Client: A proline sits in the middle of this site on PurS, a subunit of phosphoribosylformylglycinamidine synthase. How does the minibinder meet it?

Target sequence: MSTIVVEVMPKAELLDPQGKAVAGALSRIGKGQFSGVRVGKRFELTVDGPIDDATRAAVREIADEILSNSVIEDVVGIHYPDEAGA

Starting binder: SLGEIEEGVDSFERAAIKLKKTGSKKYMDMTADLYQKTLEMAFPSDEEKKEIDKLVQVNRGKKDPKKFIKNADLMLANLKMVLGVLIAEQ

The two are predicted to dock like this:
Amino acid sequence: MSTIVVEVMPKAELLDPQGKAVAGALSRIGKGQFSGVRVGKRFELTVDGPIDDATRAAVREIADEILSNSVIEDVVGIHYPDEAGA
Amino acid sequence: SLGEIEEGVDSFERAAIKLKKTGSKKYMDMTADLYQKTLEMAFPSDEEKKEIDKLVQVNRGKKDPKKFIKNADLMLANLKMVLGVLIAEQ
């Protein structure tokens, strides 16, 4: 069993409504030194068996088509932490 | 108000259901309008409204109903999270 990590963030040039709400909350409790907050998603995919090239291709496809909205988000990382040199 | 934002999220969700059933430009436009108006209630300054307009215009540029429907699900998740943050703070 292996874990594959996919990280997705809102595009830097676009408003992140969740981050905006959080930054506002921080300001209202007196923690306004933070000029911005951006909220992303970390997906942990569980795979039975070894990670082959077909699986790596499937992960890229899933990240682009299912895990992110390519209009407003970017896939910023795909990681294989159970591999040597991870 | 918080109540108006909650109503906006509910209206967006209902419109998104109709969009998924029909794929029509009418409901693509309606969901985009509701998204914009609901965010503007949560973030009402002129600067925030400009940022919201930029965000929404990126979504309005999509003509493919399947990609727009995918965007609508993520827009709903964003609205629910914004509402959740505002509720928790109150």
């Amino acid at each position: 069993m292996s874990t594959i990590v996919v990280e997705v963030m809102p595009k830097a040039e676009l408003l992140d409504p969740q981050g905006k709400a959080v930054a506002g909350a921080l300001s209202r409790i007196g923690k306004g030194q933070f000029s911005g907050v951006r909220v992303g998603k970390r997906f942990e995919l569980t795979v039975d068996g070894p990670i082959d090239d077909a699986t790596r291709a499937a992960v890229r496809e899933i990240a682009d088509e299912i895990l992110s909205n390519s209009v407003i988000e970017d896939v910023v990382g795909i990681h294989y932490p159970d591999e040597a040199g991870a | 108000s918080l109540g108006e934002i909650e109503e906006g999220v509910d209206s967006f969700e209902r419109a998104a259901i109709k969009l998924k059933k029909t794929g029509s430009k009418k409901y693509m436009d309606m969901t985009a309008d509701l998204y914009q108006k609901t965010l503007e209630m949560a973030f009402p300054s002129d600067e925030e409204k400009k940022e919201i307009d930029k965000l929404v215009q990126v979504n309005r540029g999509k003509k493919d109903p399947k990609k727009f429907i995918k965007n609508a699900d993520l827009m709903l998740a964003n609205l629910k999270m914004v509402l959740g943050v505002l509720i928790a703070e109150q």

Consultant: The binder surrounds that proline, target Pro17, with Leu39, Phe43, Leu55 and Val82, and its third and fourth helices supply most of the interface. All structures and outcomes here are computed predictions, plausible but untested by experiment. Each trial is compared with the reference, the best design so far.

Client: What about leucine 86 to proline, in the binder's fourth helix? The leucine only grazes target Arg28.

Consultant: It scores below the reference, and the complex has no reliable predicted arrangement. Proline lacks the backbone NH that a helix needs for hydrogen bonding, so it probably distorts this one.

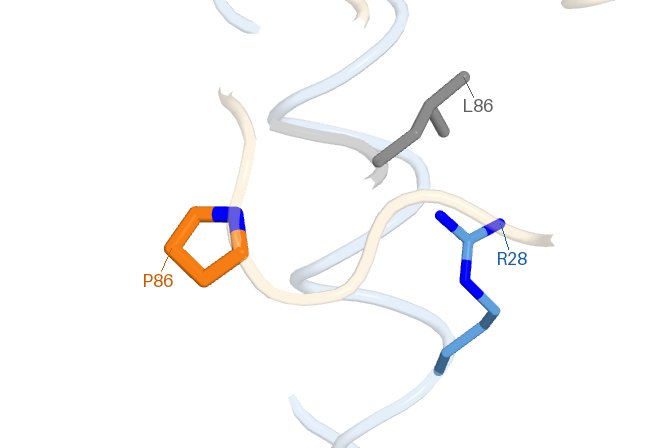
Leucine 86 to proline near target Arg28, overlaid on the reference pose, with the old side chain gray, the new one orange and target residues blue. Each close-up shows one of several predicted models, with close polar atoms joined by dashes; only those that persist from model to model count as bonds in the text.

Client: And valine 82 to tryptophan? That valine rests on target Pro17 and Ala21.

Consultant: This is expected to hurt badly. The binder cannot be placed with confidence, plausibly because the indole is too large for such a close approach between helices.

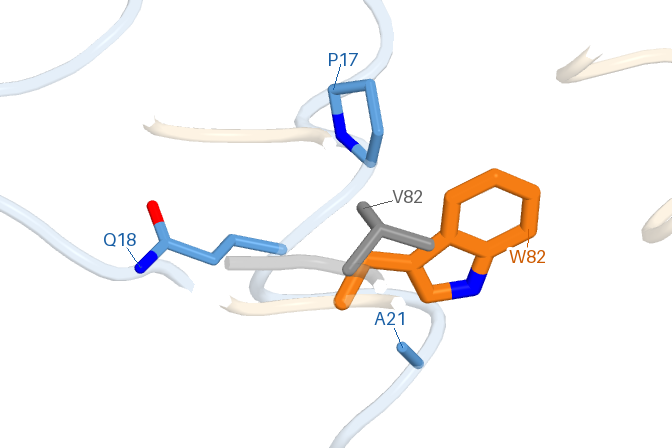
Valine 82 to tryptophan, with target Pro17, Gln18 and Ala21.

Client: Binder Glu89, ending the fourth helix, touches target Ala25 and forms a salt bridge with Arg28. What does glutamate 89 to glycine do?

Consultant: It scores level with the reference, which stays. Glycine makes a backbone hydrogen bond to target Arg28, so the salt bridge seems dispensable.

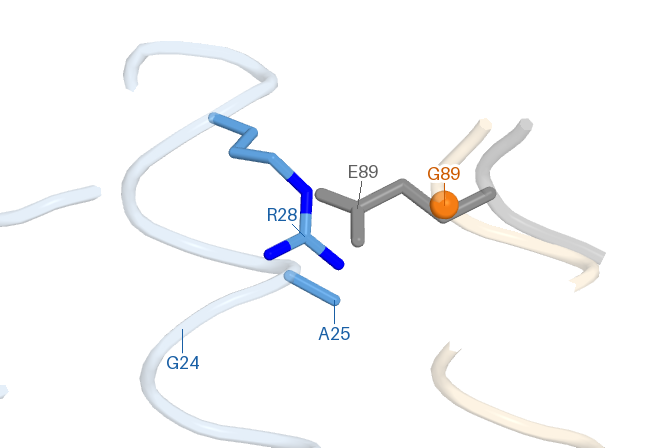
Glutamate 89 to glycine, with target Gly24, Ala25 and Arg28.

Client: And glutamate 89 to tyrosine, replacing the same salt bridge?

Consultant: The outcome is essentially unchanged. Tyrosine lies against target Ala25 and has a backbone hydrogen bond to Arg28. There appears to be room for a ring, but no reward.

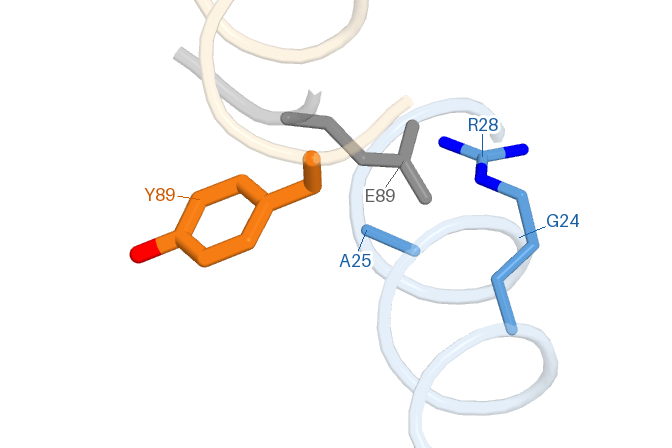
Glutamate 89 to tyrosine, with target Gly24, Ala25 and Arg28.

Client: What of glutamate 48 to lysine with valine 82 to glutamate? Glu48, in the third helix, pairs with target Lys20, while Val82 covers target Pro17 and Ala21.

Consultant: Together they score far below the reference, with no dependable placement. Lysine may repel target Lys20, and glutamate may bury a charge on nonpolar surface, but this trial cannot separate the two.

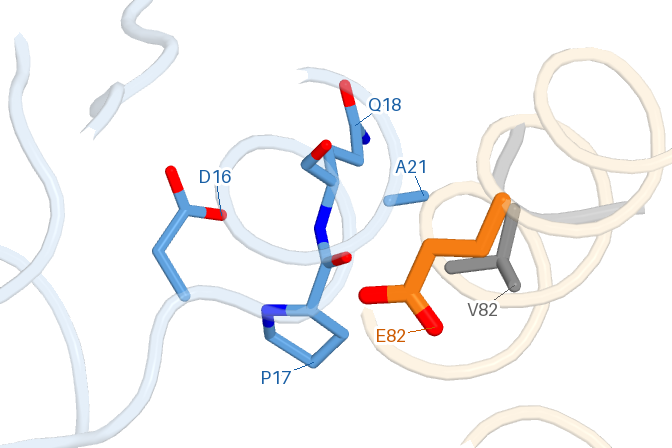
Valine 82 to glutamate, overlaid on the reference pose, with target Pro17 and Ala21.

Client: Binder Lys70, in the fourth helix, touches target Asn69 and hydrogen bonds to the backbone of Glu65 and Ser68. How does lysine 70 to arginine fare?

Consultant: About the same. Arginine keeps the bond to target Glu65, suggesting that another long hydrogen bond donor can serve.

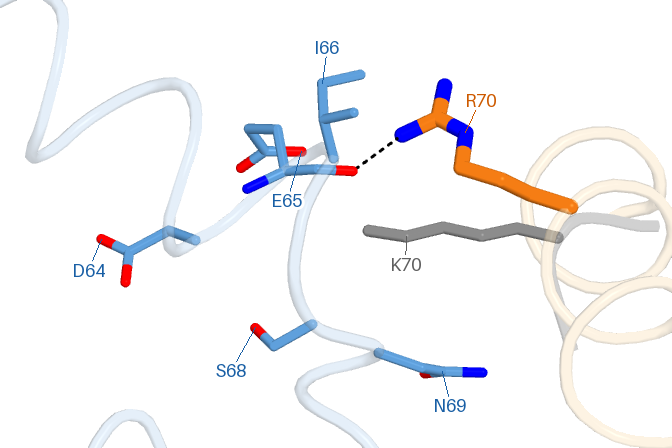
Lysine 70 to arginine, with target Glu65, Ser68 and Asn69.

Client: What about glutamate 89 to threonine, back beside target Ala25 and Arg28?

Consultant: It scores above the reference and is carried forward. Threonine touches target Ala25 and makes a backbone hydrogen bond to Arg28. Tyrosine does likewise, so these contacts don't explain the gain.

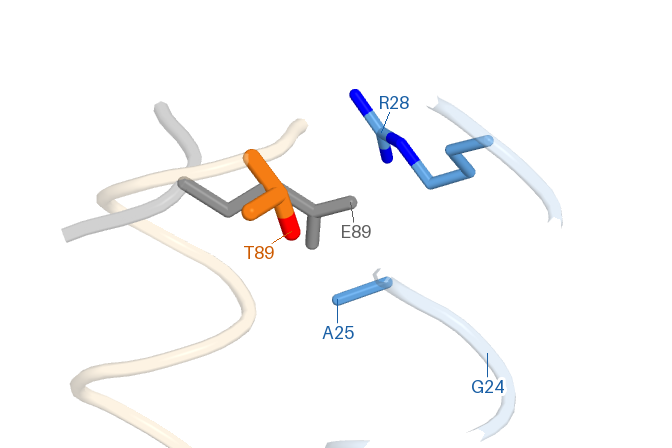
Glutamate 89 to threonine, with target Gly24, Ala25 and Arg28.

Client: And leucine 74 to isoleucine with valine 82 to lysine? In the fourth helix, the leucine meets target Ile72 and Glu73, and the valine meets Pro17 and Ala21.

Consultant: The pair is expected to hurt greatly, and its docking is uncertain. Isoleucine may contribute, but every variant replacing Val82 falls far, which suggests that this spot needs something small and nonpolar.

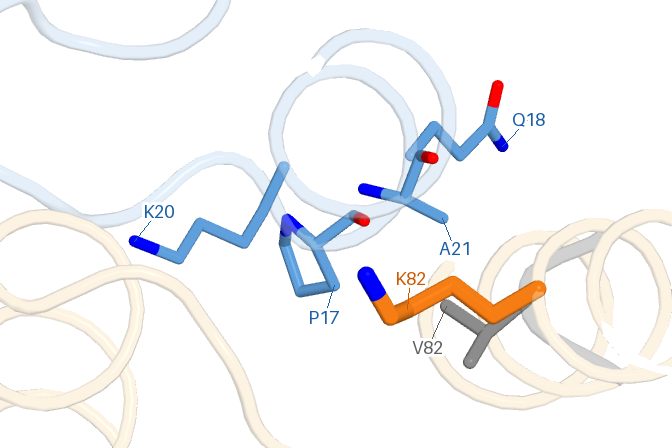
Valine 82 to lysine, overlaid on the reference pose, with target Pro17, Lys20 and Ala21.

Client: How about glutamate 51 to methionine with valine 85 to phenylalanine? Glu51, in the third helix, touches target Leu15, and Val85, in the fourth, touches target Ala21.

Consultant: This variant scores below the reference and yields no trustworthy pose. The ring might crowd the target helix, though either substitution could be responsible.

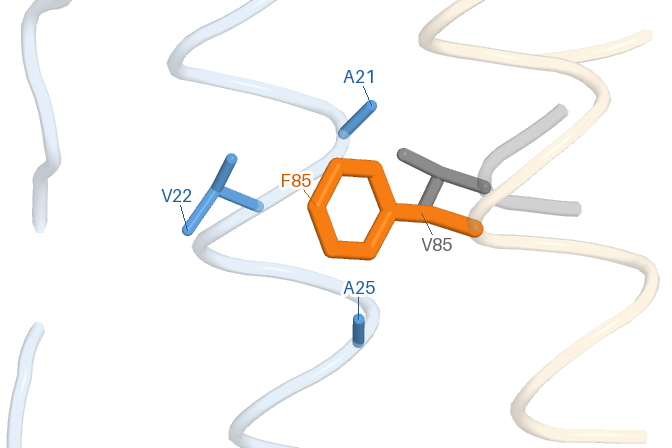
Valine 85 to phenylalanine, with target Ala21, Val22 and Ala25.

Client: Binder Met81, in the fourth helix, lies against target Gln18. What happens with methionine 81 to phenylalanine?

Consultant: It is expected to help, and it joins the reference. The ring keeps target Gln18 and also reaches Val22, although binder Leu74 loses target Glu73. A rigid side chain covering more nonpolar surface is the likely benefit.

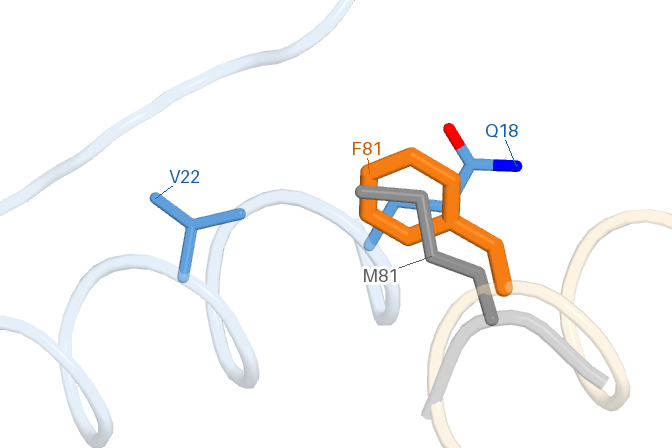
Methionine 81 to phenylalanine, with target Gln18 and Val22.

Client: And asparagine 59 to isoleucine, in the third helix? The asparagine hardly reaches target Val71 and Ile72.

Consultant: That scores far above the reference and is kept. Isoleucine settles against target Ile72. Binder Leu74 regains target Glu73, while binder Val58 and Val85 lose target Val71 and Val22, respectively. A hydrocarbon probably suits this nonpolar patch better than an amide, which is costly to remove from water.

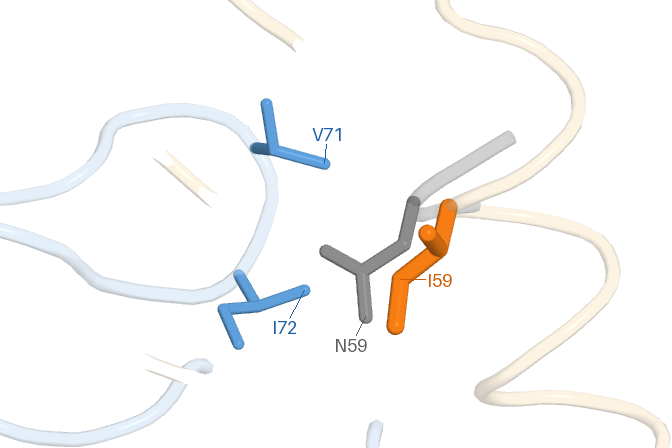
Asparagine 59 to isoleucine, with target Val71 and Ile72.

Client: What about lysine 70 to threonine? The lysine still bonds to the target backbone at Glu65 and Ser68.

Consultant: It scores far below the reference. Threonine makes no lasting target contact, probably being too short to reach where lysine and arginine do. Other contacts shift too: binder Phe43 loses target Pro17 and binder Leu74 loses target Ile72 and Glu73, while new packing appears at target Gln18 and Val71.

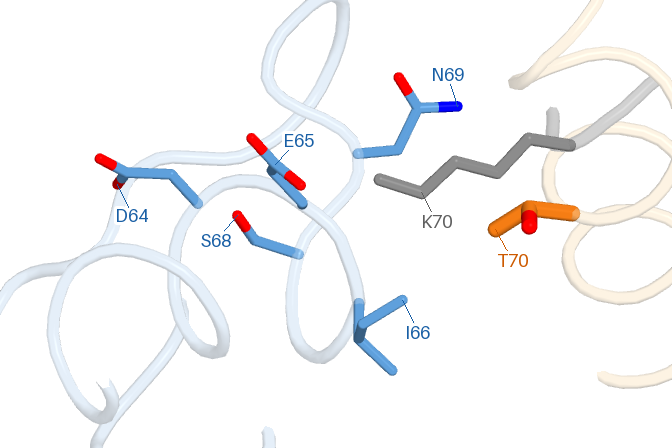
Lysine 70 to threonine, with target Glu65, Ser68 and Asn69.

Client: Take lysine 62 to glutamate with asparagine 71 to isoleucine. Both binder residues touch target Val71, Lys62 from a loop and Asn71 from the fourth helix, and the asparagine also hydrogen bonds to target Asn69.

Consultant: The combination is expected to help, and both are carried forward. Binder Ile71 rests on target Val71, which binder Glu62 only brushes. Binder Lys70 loses its bond to target Glu65, and binder Leu74 its contact with target Glu73. Better nonpolar packing or a more suitable loop charge could explain the gain, but neither substitution is tested alone here.

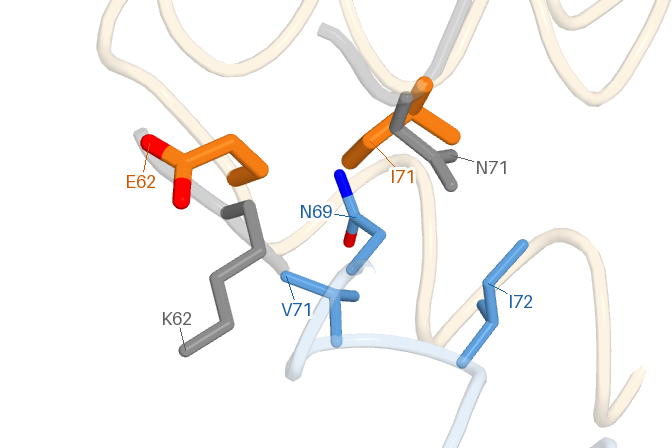
Asparagine 71 to isoleucine and lysine 62 to glutamate, with target Asn69, Val71 and Ile72.

Client: And methionine 30 to glutamate, in the second helix, where the methionine has no persistent target contact?

Consultant: It scores about even and is not kept. Glutamate doesn't engage the target either, which is presumably why.

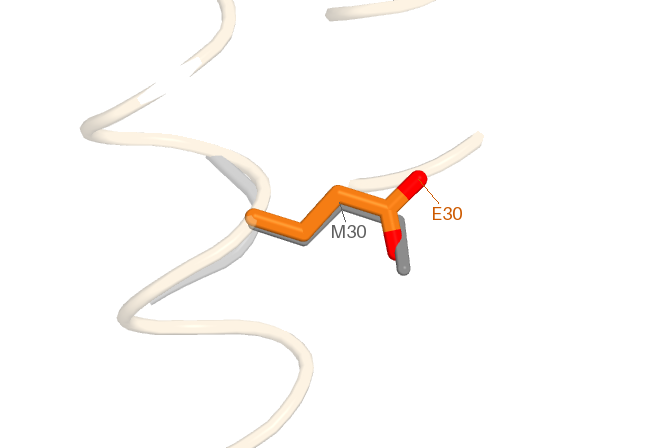
Methionine 30 to glutamate, with no target residue near enough to draw.

Client: Binder Val58, in the third helix, leans on target Leu14. What does valine 58 to glutamate do?

Consultant: It is expected neither to help nor to hurt, so valine stays. Glutamate still touches target Leu14, perhaps with its methylene groups while the charge faces water.

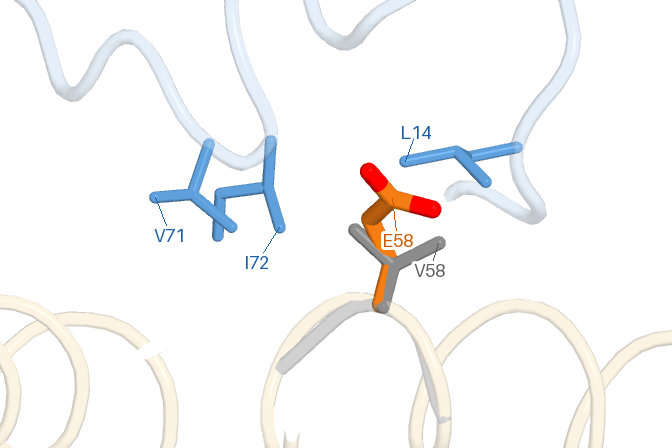
Valine 58 to glutamate, with target Leu14, Val71 and Ile72.

Client: How about glutamate 62 to arginine? That loop glutamate just skims target Val71.

Consultant: This is expected to hurt. Arginine does pack against target Val71, and binder Lys70 regains target Glu65. However, binder Phe43 loses target Pro17, and binder Asn78 trades its hydrogen bond to target Gln18 for simple packing. A long positive side chain here may nudge the binder into a poorer fit, which would agree with the earlier gain when lysine is replaced.

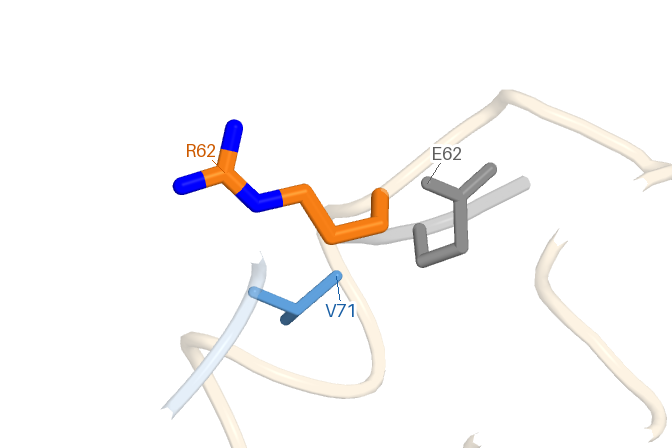
Glutamate 62 to arginine, with target Val71.

Client: And lysine 54 to arginine, in the third helix? The lysine touches target Leu14 and bonds to the backbone of Glu13.

Consultant: It scores on a par with the reference, so lysine remains. Arginine makes only glancing contact with target Glu13, suggesting that the hydrogen bond is not essential.

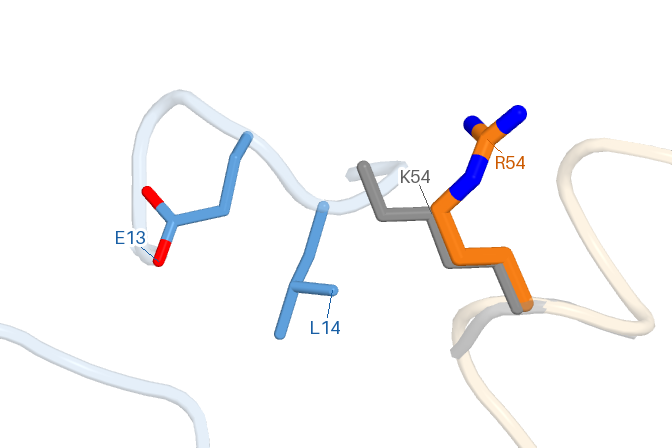
Lysine 54 to arginine, with target Glu13 and Leu14.

Client: Which design comes out best overall?

Consultant: The one carrying Ile59, Glu62, Ile71, Phe81 and Thr89. It scores far above the start, and its interface is predicted with confidence.

Final binder: SLGEIEEGVDSFERAAIKLKKTGSKKYMDMTADLYQKTLEMAFPSDEEKKEIDKLVQVIRGEKDPKKFIKIADLMLANLKFVLGVLIATQ

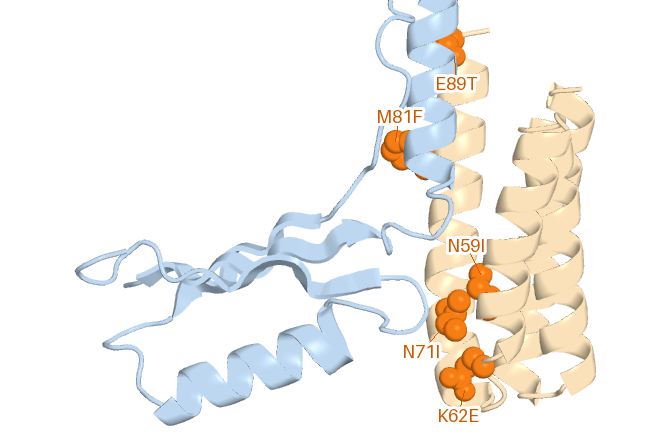
The whole final complex, with the target pale blue, the binder pale orange and side chains that differ from the start as orange spheres.

Client: So what does this target want from a binder?

Consultant: The predictions favor nonpolar side chains sized to two patches. Around target Pro17, Ala21 and Val22, the binder uses Leu39, Phe43 and Leu55, compact valines at 82 and 85, and an aromatic ring at 81. Against target Val71 and Ile72, it uses the branched hydrocarbons of Ile59, Ile71 and Leu74, with the clearest evidence for Ile59.

Polar contacts complete the modelled interface: binder Glu48, Asn78 and Thr89 meet target Lys20, Gln18 and Arg28, respectively. Binder position 62 favors glutamate over arginine. Position 70 favors a long donor over threonine, although that comparison comes before its bond to target Glu65 is lost. Positions 30, 54 and 58 tolerate the substitutions tried.

The predictions argue against bulk or charge at binder position 82 and proline within the fourth helix. Lysine at 48, methionine at 51, isoleucine at 74 and phenylalanine at 85 also warrant caution, though each appears only in a paired trial.